The target is a bacterial DUF1971 domain-containing protein.

Target sequence: MRSSYKSSFLRPFAQSMERPITGFDTDSEGDPIAILTCGHAQHVRHDPPFINRPWVTSKQGREGMIGKALNCVRCDQFELPDYFVPYKRTAVFTEETVPAGLRKDHSTKTGVWGKIIVEAGKLRYRVDTLNVDTELSAETVGVVVPEVLHNVEPQGPVRFFVEFYRAPDKEA

Starting nanobody, numbered sequentially along the chain: QVQLQESGGGLVQPGGSLRLSCAASGSTSIFDFMGWYRQPPGKQREWVATIDIDGTTNYADSVKGRFAISRDNAKNTVYLQMNDLKPEDTAVYYCNAFDGDDFSWGQGTQVTVSS

A model of the two together, with the target as the first chain:
């Protein structure tokens, strides 16, 4: 998957988070895309001799790839998919009420993104595998990447909550 | 939706012991972490103990050496063994759990330590 893209210095492509394929679709121009468990989509193409993916060209080939992983650099970049919707939020936590488990490494379920929203004060947010150690405030939202270990630490008095996001239901 | 139910509270004399249980239903996932909190009369809810998915435990200083948290992942149940109870331990005890997208609290169980 390098024929059309330049390397990133933040993280080598081979170290990008792996996400299983859940399905396939086409974009508005008819090009094949793979849908990943995180909600991101990637173009997949068969363009020999540079990109040799014959499985893309048939339905049976694509179905055989369900469950196989692709690297997702957009997860590494904390990109909450635009079409994901909020479906749940926590109560407001303070430095005295935040569950101790949130102050240690923990993660969300497959396909579940989050936003850490600070109403007042400051909150340290760490994601060691992605080399993030930053301070959240009323001006800065923290994005939680599915299945990635992270933690928070109040920096004095604080009020914050977490809003969870997932792909919308298909059937209405 | 996850539902938590505490049990095992009651009246006990100082120096006595109680074992609290908290059973979870409505989720088949192993919880990322489970824990115990308490609310003493007229005070804010305070943290007591936490146990994570790997079995690592952490305790508030006021209960270290007297309380032990444990979990049974097959039953989605967390326990709190409370030994050498003191009047200061009188509180409503709540469990909580996180399964990756659901923070749940139980309804609480009263523990009263009185002579």

All structures and binding outcomes here come from computer prediction, not from measurement.

What happens when the binder takes D32I, D52E and D101S together?

Prediction: Binding is greatly improved, and the binder shifts on the target. In CDR1, Asp32 lay against target His106 and hydrogen-bonded to the Ser107 backbone, whereas Ile32 rests on target Gly101. In CDR2, Asp52 formed a salt bridge with target Lys104. The longer Glu52 instead lies against target Pro99 and Ala100 and hydrogen-bonds to the backbone of Ala100 and Gly101, in a short helix where exposed amide groups could suit a carboxylate.

In CDR3, Ser101 gives up the aspartate's salt bridges to target Lys88 and Lys109, but still touches Lys109 and Val112 and makes hydrogen bonds involving the backbone with target Tyr87 and Lys109. With the shift, binder Tyr37 and Trp47 leave target Ala100 for Ala91 and Thr97 respectively, and binder Thr50 meets target Pro99. No single replacement can be credited, and all three carry forward as the parent sequence.

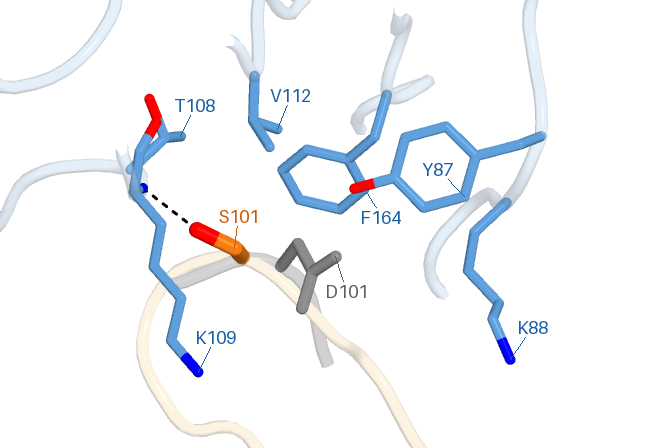
D101S with target Tyr87, Lys88, Lys109 and Val112, showing the old side chain in gray, the new in orange and the target in blue. Throughout, dashed lines are the polar contacts of just the one model drawn; only those that persist from model to model count as bonds in the text.

What does T50V do in CDR2?

Prediction: Affinity is much lower, and the model cannot place the binder reliably. Thr50 sits against target Pro99. Valine has nearly the same shape but lacks the hydroxyl, so that polar group may matter, although the packing contact alone does not explain the loss.

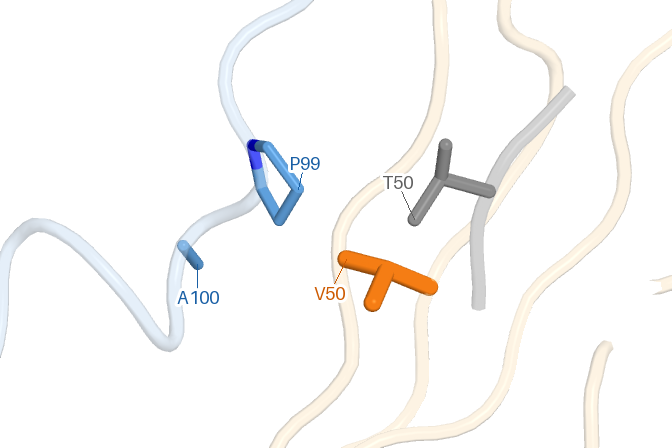
T50V beside target Pro99 and Ala100.

How does the binder respond to D54W, also in CDR2?

Prediction: It binds far more weakly, with no dependable docking arrangement. In the parent sequence, Asp54 forms a salt bridge with target Lys104. Tryptophan removes the charge and adds a bulky ring, and either change could be responsible.

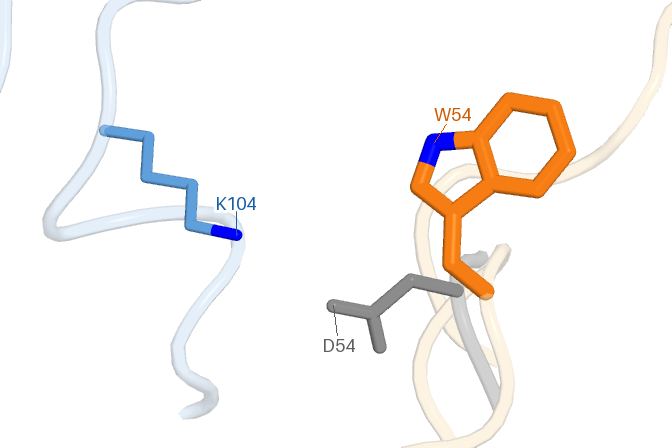
D54W and target Lys104, with the variant laid onto the parent's pose.

What follows from combining I32L, D99Y and S101I?

Prediction: Binding is sharply reduced, and the complex becomes uncertain. Leucine reshapes the side chain that meets target Gly101. Tyrosine cannot keep the salt bridge from binder Asp99 to target Lys109, and isoleucine puts hydrophobic bulk where the small, polar Ser101 sat by Lys109 and Val112. This step cannot separate their effects.

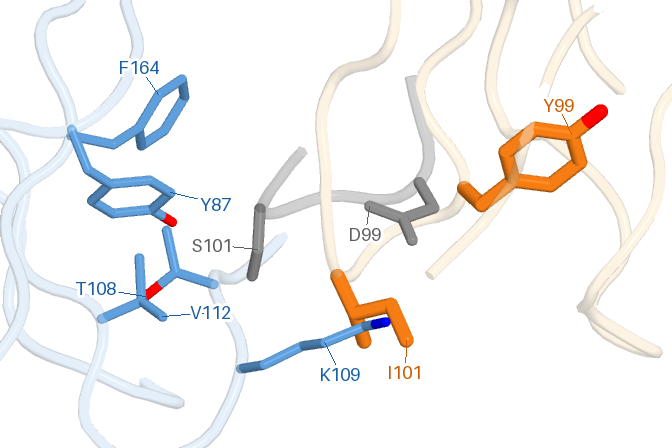
S101I and D99Y, overlaid on the parent's pose, near target Tyr87, Lys109 and Val112.

What is the effect of F33I in CDR1?

Prediction: The replacement strongly diminishes binding and leaves no trustworthy pose. Phe33 lies against target Pro99 and Leu102. Isoleucine is hydrophobic too, but shorter and branched near the backbone, so it probably cannot cover this patch as a flat ring does.

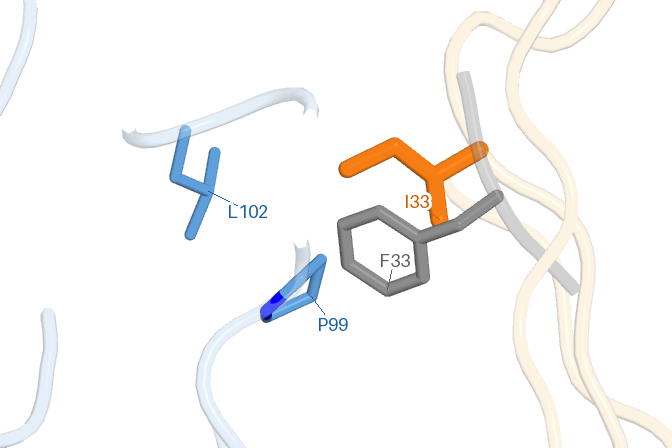
F33I next to target Pro99 and Leu102.

How do F33L, F98I and D102N fare as a set?

Prediction: The set is highly unfavorable, and the binder's position is unresolved. It removes the Phe33 ring from target Pro99 and Leu102, and the CDR3 ring of Phe98 from target Leu102 and Phe164. It also neutralizes binder Asp102, the salt-bridge partner of target Lys88. The result fits a need for a ring at position 33, though the other replacements may contribute.

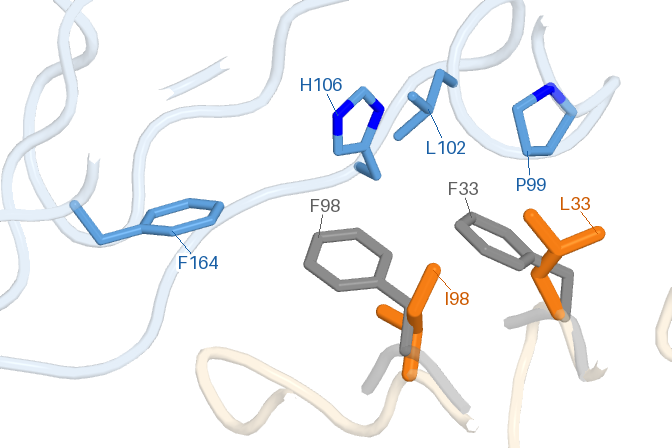
F98I and F33L, overlaid on the parent's pose, with target Pro99, Leu102 and Phe164.

What comes of D99S, S101T and F103Y, all in CDR3?

Prediction: Binding is reduced, though the binder still docks. Ser99 only grazes target Lys109, where aspartate made a salt bridge. Thr101 keeps contact with target Lys109 and Val112 but loses the hydrogen bonds seen with serine. Phe103 covered target Thr90, Ala91 and Phe93; Tyr103 packs only against Thr90, while adding backbone-mediated hydrogen bonds with target Lys88 and Ala91. The new bonds apparently do not repay the combined losses.

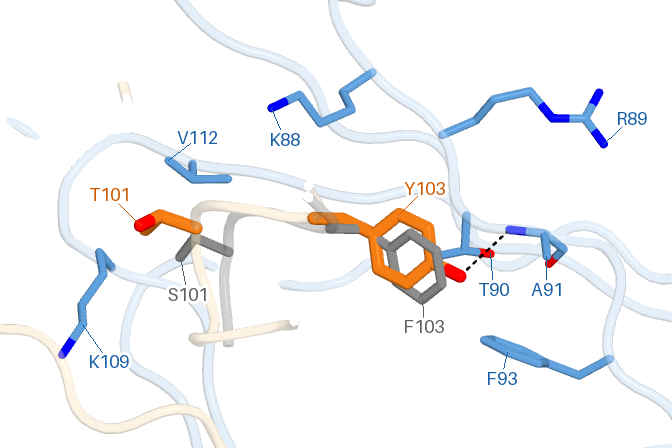
F103Y and S101T among target Lys88, Thr90, Ala91, Phe93, Lys109 and Val112.

Where do E52F, G100D and S101G take the design?

Prediction: Affinity is far lower, and no clear binding mode emerges. A phenylalanine side chain cannot reproduce the hydrogen bonds from Glu52 to the target's helix. Binder Gly100 only brushes target Ser107, Thr108 and Phe164, and aspartate might crowd that space or strain the loop. Glycine at binder position 101 removes the side chain beside target Lys109 and Val112. Any of these could underlie the drop.

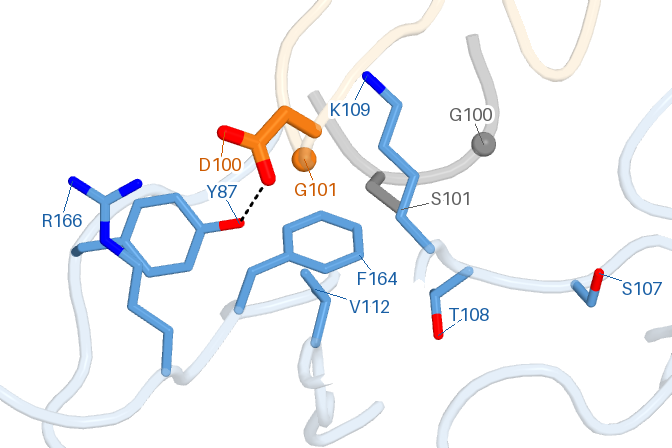
S101G and G100D near target Ser107, Thr108, Lys109, Val112 and Phe164.

What does E52N do on its own?

Prediction: The design binds more weakly, in a shifted pose. Asn52 touches target Lys104 and loses the glutamate's packing and hydrogen bonds along target Pro99, Ala100 and Gly101. Binder Ile32 and Thr50 lose their contacts, while binder Phe33 gains target Gly101 and binder Tyr37 moves from target Ala91 to Thr97. Glutamate's length and charge probably help hold the parent's arrangement.

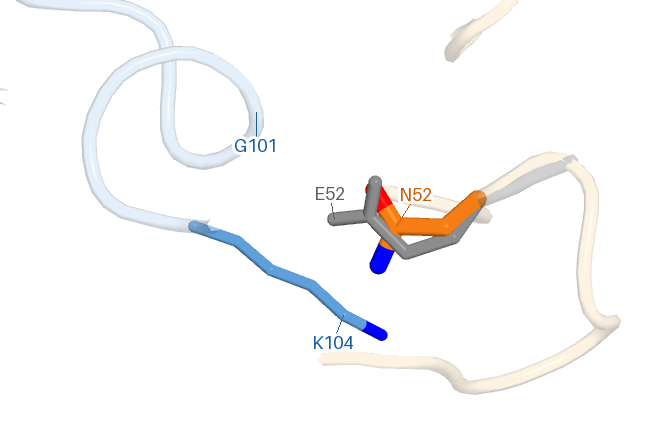
E52N with target Gly101 and Lys104, the old binder laid onto the new pose.

What happens with F103L in CDR3?

Prediction: Binding is heavily reduced, and the model finds no convincing complex. Phe103 spans target Thr90, Ala91 and Phe93. Leucine keeps the nonpolar character but offers less surface and no ring, which suggests that this patch needs a particular shape as well as hydrophobicity.

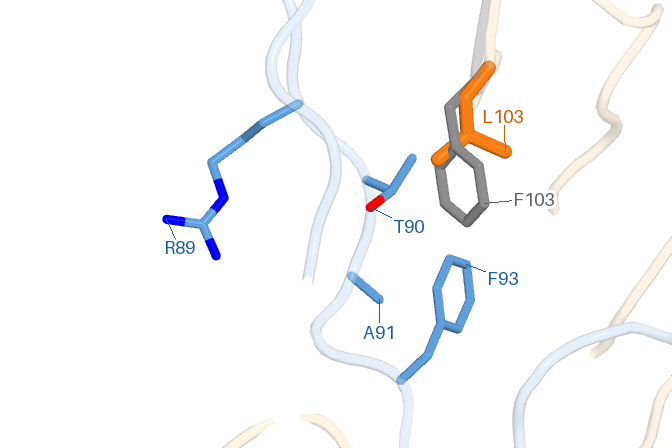
F103L, overlaid on the parent's pose, by target Thr90, Ala91 and Phe93.

How does T28I in CDR1 affect binding?

Prediction: It is very unfavorable, leaving the pose in doubt. Thr28 has no lasting contact with the target, so the contacts do not explain this result. An indirect effect on the loop is possible.

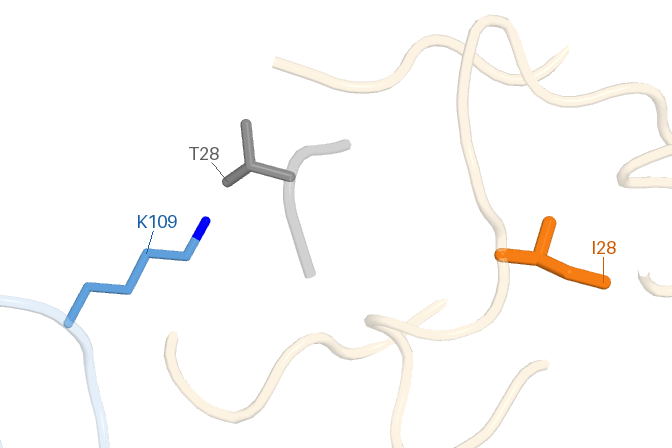
T28I and target Lys109, with the variant laid onto the parent's pose.

What about T28K, I32S and F103Q together?

Prediction: This variant binds much more weakly and cannot be docked with confidence. Lysine adds charge at a position with no stable target contact. Serine shrinks the side chain on target Gly101, and glutamine puts a polar group where Phe103 met target Thr90, Ala91 and Phe93. Losing that ring could be enough, given F103L, but it is not isolated here.

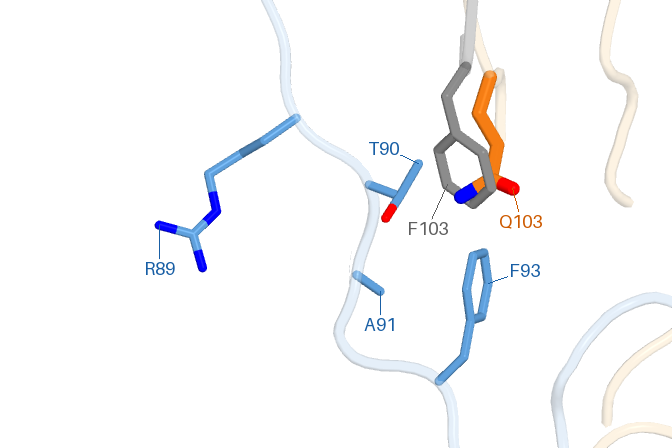
F103Q beside target Thr90, Ala91 and Phe93.

What is the outcome of S101N alone?

Prediction: Affinity is markedly lower, with no reliable placement of the binder. Ser101 nestles against target Lys109 and Val112 and hydrogen-bonds with Tyr87 and Lys109. Asparagine is also polar but larger, and may not fit this pose. The similarly sized aspartate did dock in the starting design, but with a different pose and with salt bridges that asparagine cannot make.

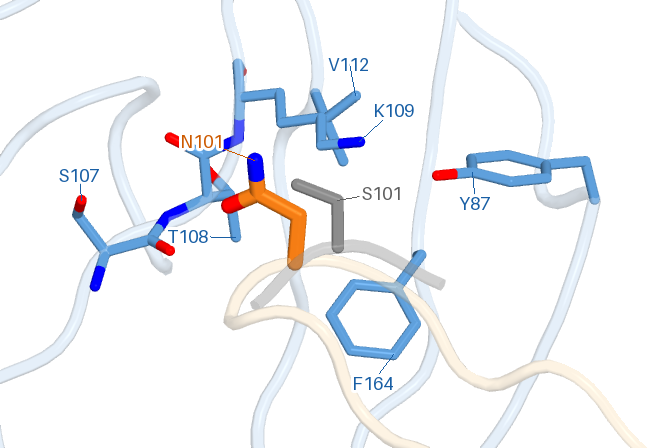
S101N, overlaid on the parent's pose, near target Tyr87, Lys109 and Val112.

How does N58K in CDR2 change things?

Prediction: The replacement boosts binding. Like asparagine, Lys58 hydrogen-bonds to the backbone of target Glu96, and binder framework residue Trp105 now also rests on target Ala91. A positive charge plausibly suits the acidic target pair Glu95 and Glu96, although no salt bridge appears. N58K joins the parent sequence.

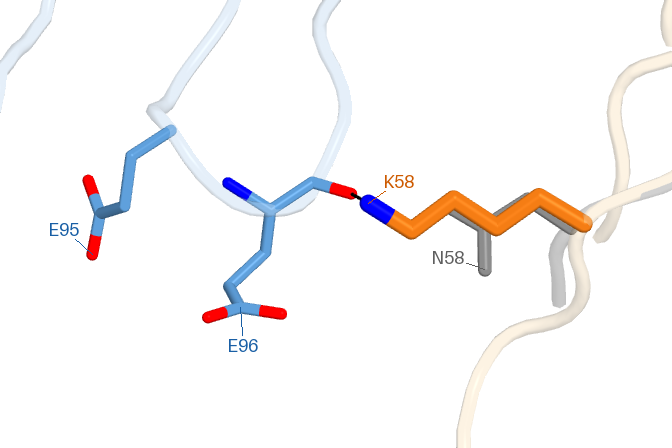
N58K next to target Glu95 and Glu96.

What does T28D do to this parent sequence?

Prediction: Binding is essentially unchanged. Neither threonine nor aspartate keeps a contact with the target. Compared with T28I in the earlier parent, this hints that the position tolerates a small polar side chain better than a hydrophobic one. Thr28 stays.

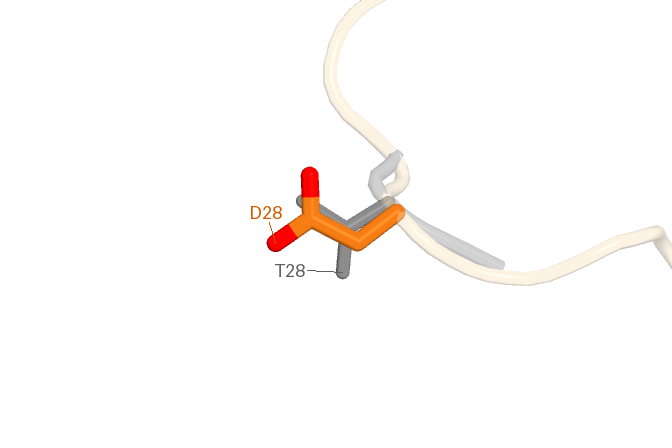
T28D, with no target residue close enough to be drawn.

What is the effect of T57A in CDR2?

Prediction: Affinity stays about the same. Position 57 has no persistent target contact before or after. The salt bridge from binder Asp54 to target Lys104 disappears without evident cost, so the D54W result may owe more to added bulk than to that lost pairing. Thr57 is retained.

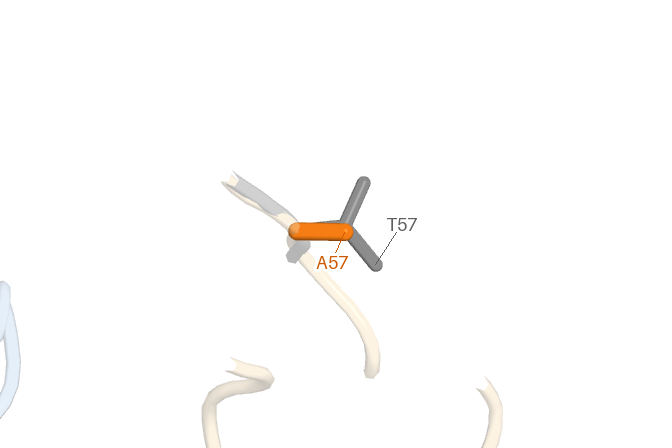
T57A, with no target residue near enough to show.

The best design carries D32I, D52E, N58K and D101S. It has a confidently modelled interface and is predicted to bind far more tightly than the starting nanobody.

Final sequence: QVQLQESGGGLVQPGGSLRLSCAASGSTSIFIFMGWYRQPPGKQREWVATIEIDGTTKYADSVKGRFAISRDNAKNTVYLQMNDLKPEDTAVYYCNAFDGSDFSWGQGTQVTVSS

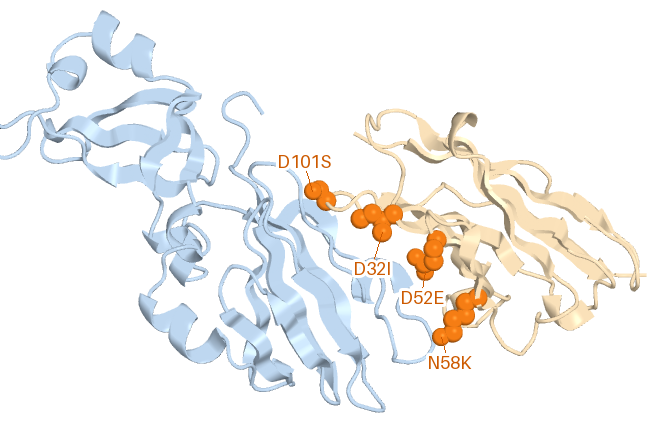
The final complex, with the target pale blue, the binder pale orange and the side chains that differ from the start as orange spheres.

Against this target, the predictions favor aromatic rings on its nonpolar patches: binder Phe33 on target Pro99 and Leu102, and binder Phe103 on target Thr90, Ala91 and Phe93. In CDR2, they favor threonine at 50 against target Pro99, glutamate at 52 to reach the backbone of target Ala100 and Gly101, and lysine at 58 beside target Glu96. In CDR3, they favor a small serine at 101 by target Tyr87, Lys109 and Val112. Binder Ile32 on target Gly101, Phe98 on target Leu102 and Phe164, and Asp99 and Asp102 facing target Lys109 and Lys88 also look worth keeping, though none is tested alone.

The predictions argue against aliphatic substitutes for the rings at binder positions 33 and 103, and against valine at 50, asparagine at 52 or 101, tryptophan at 54 and isoleucine at 28. Even conservative replacements can be costly here, so shape and reach appear to matter as much as chemical class.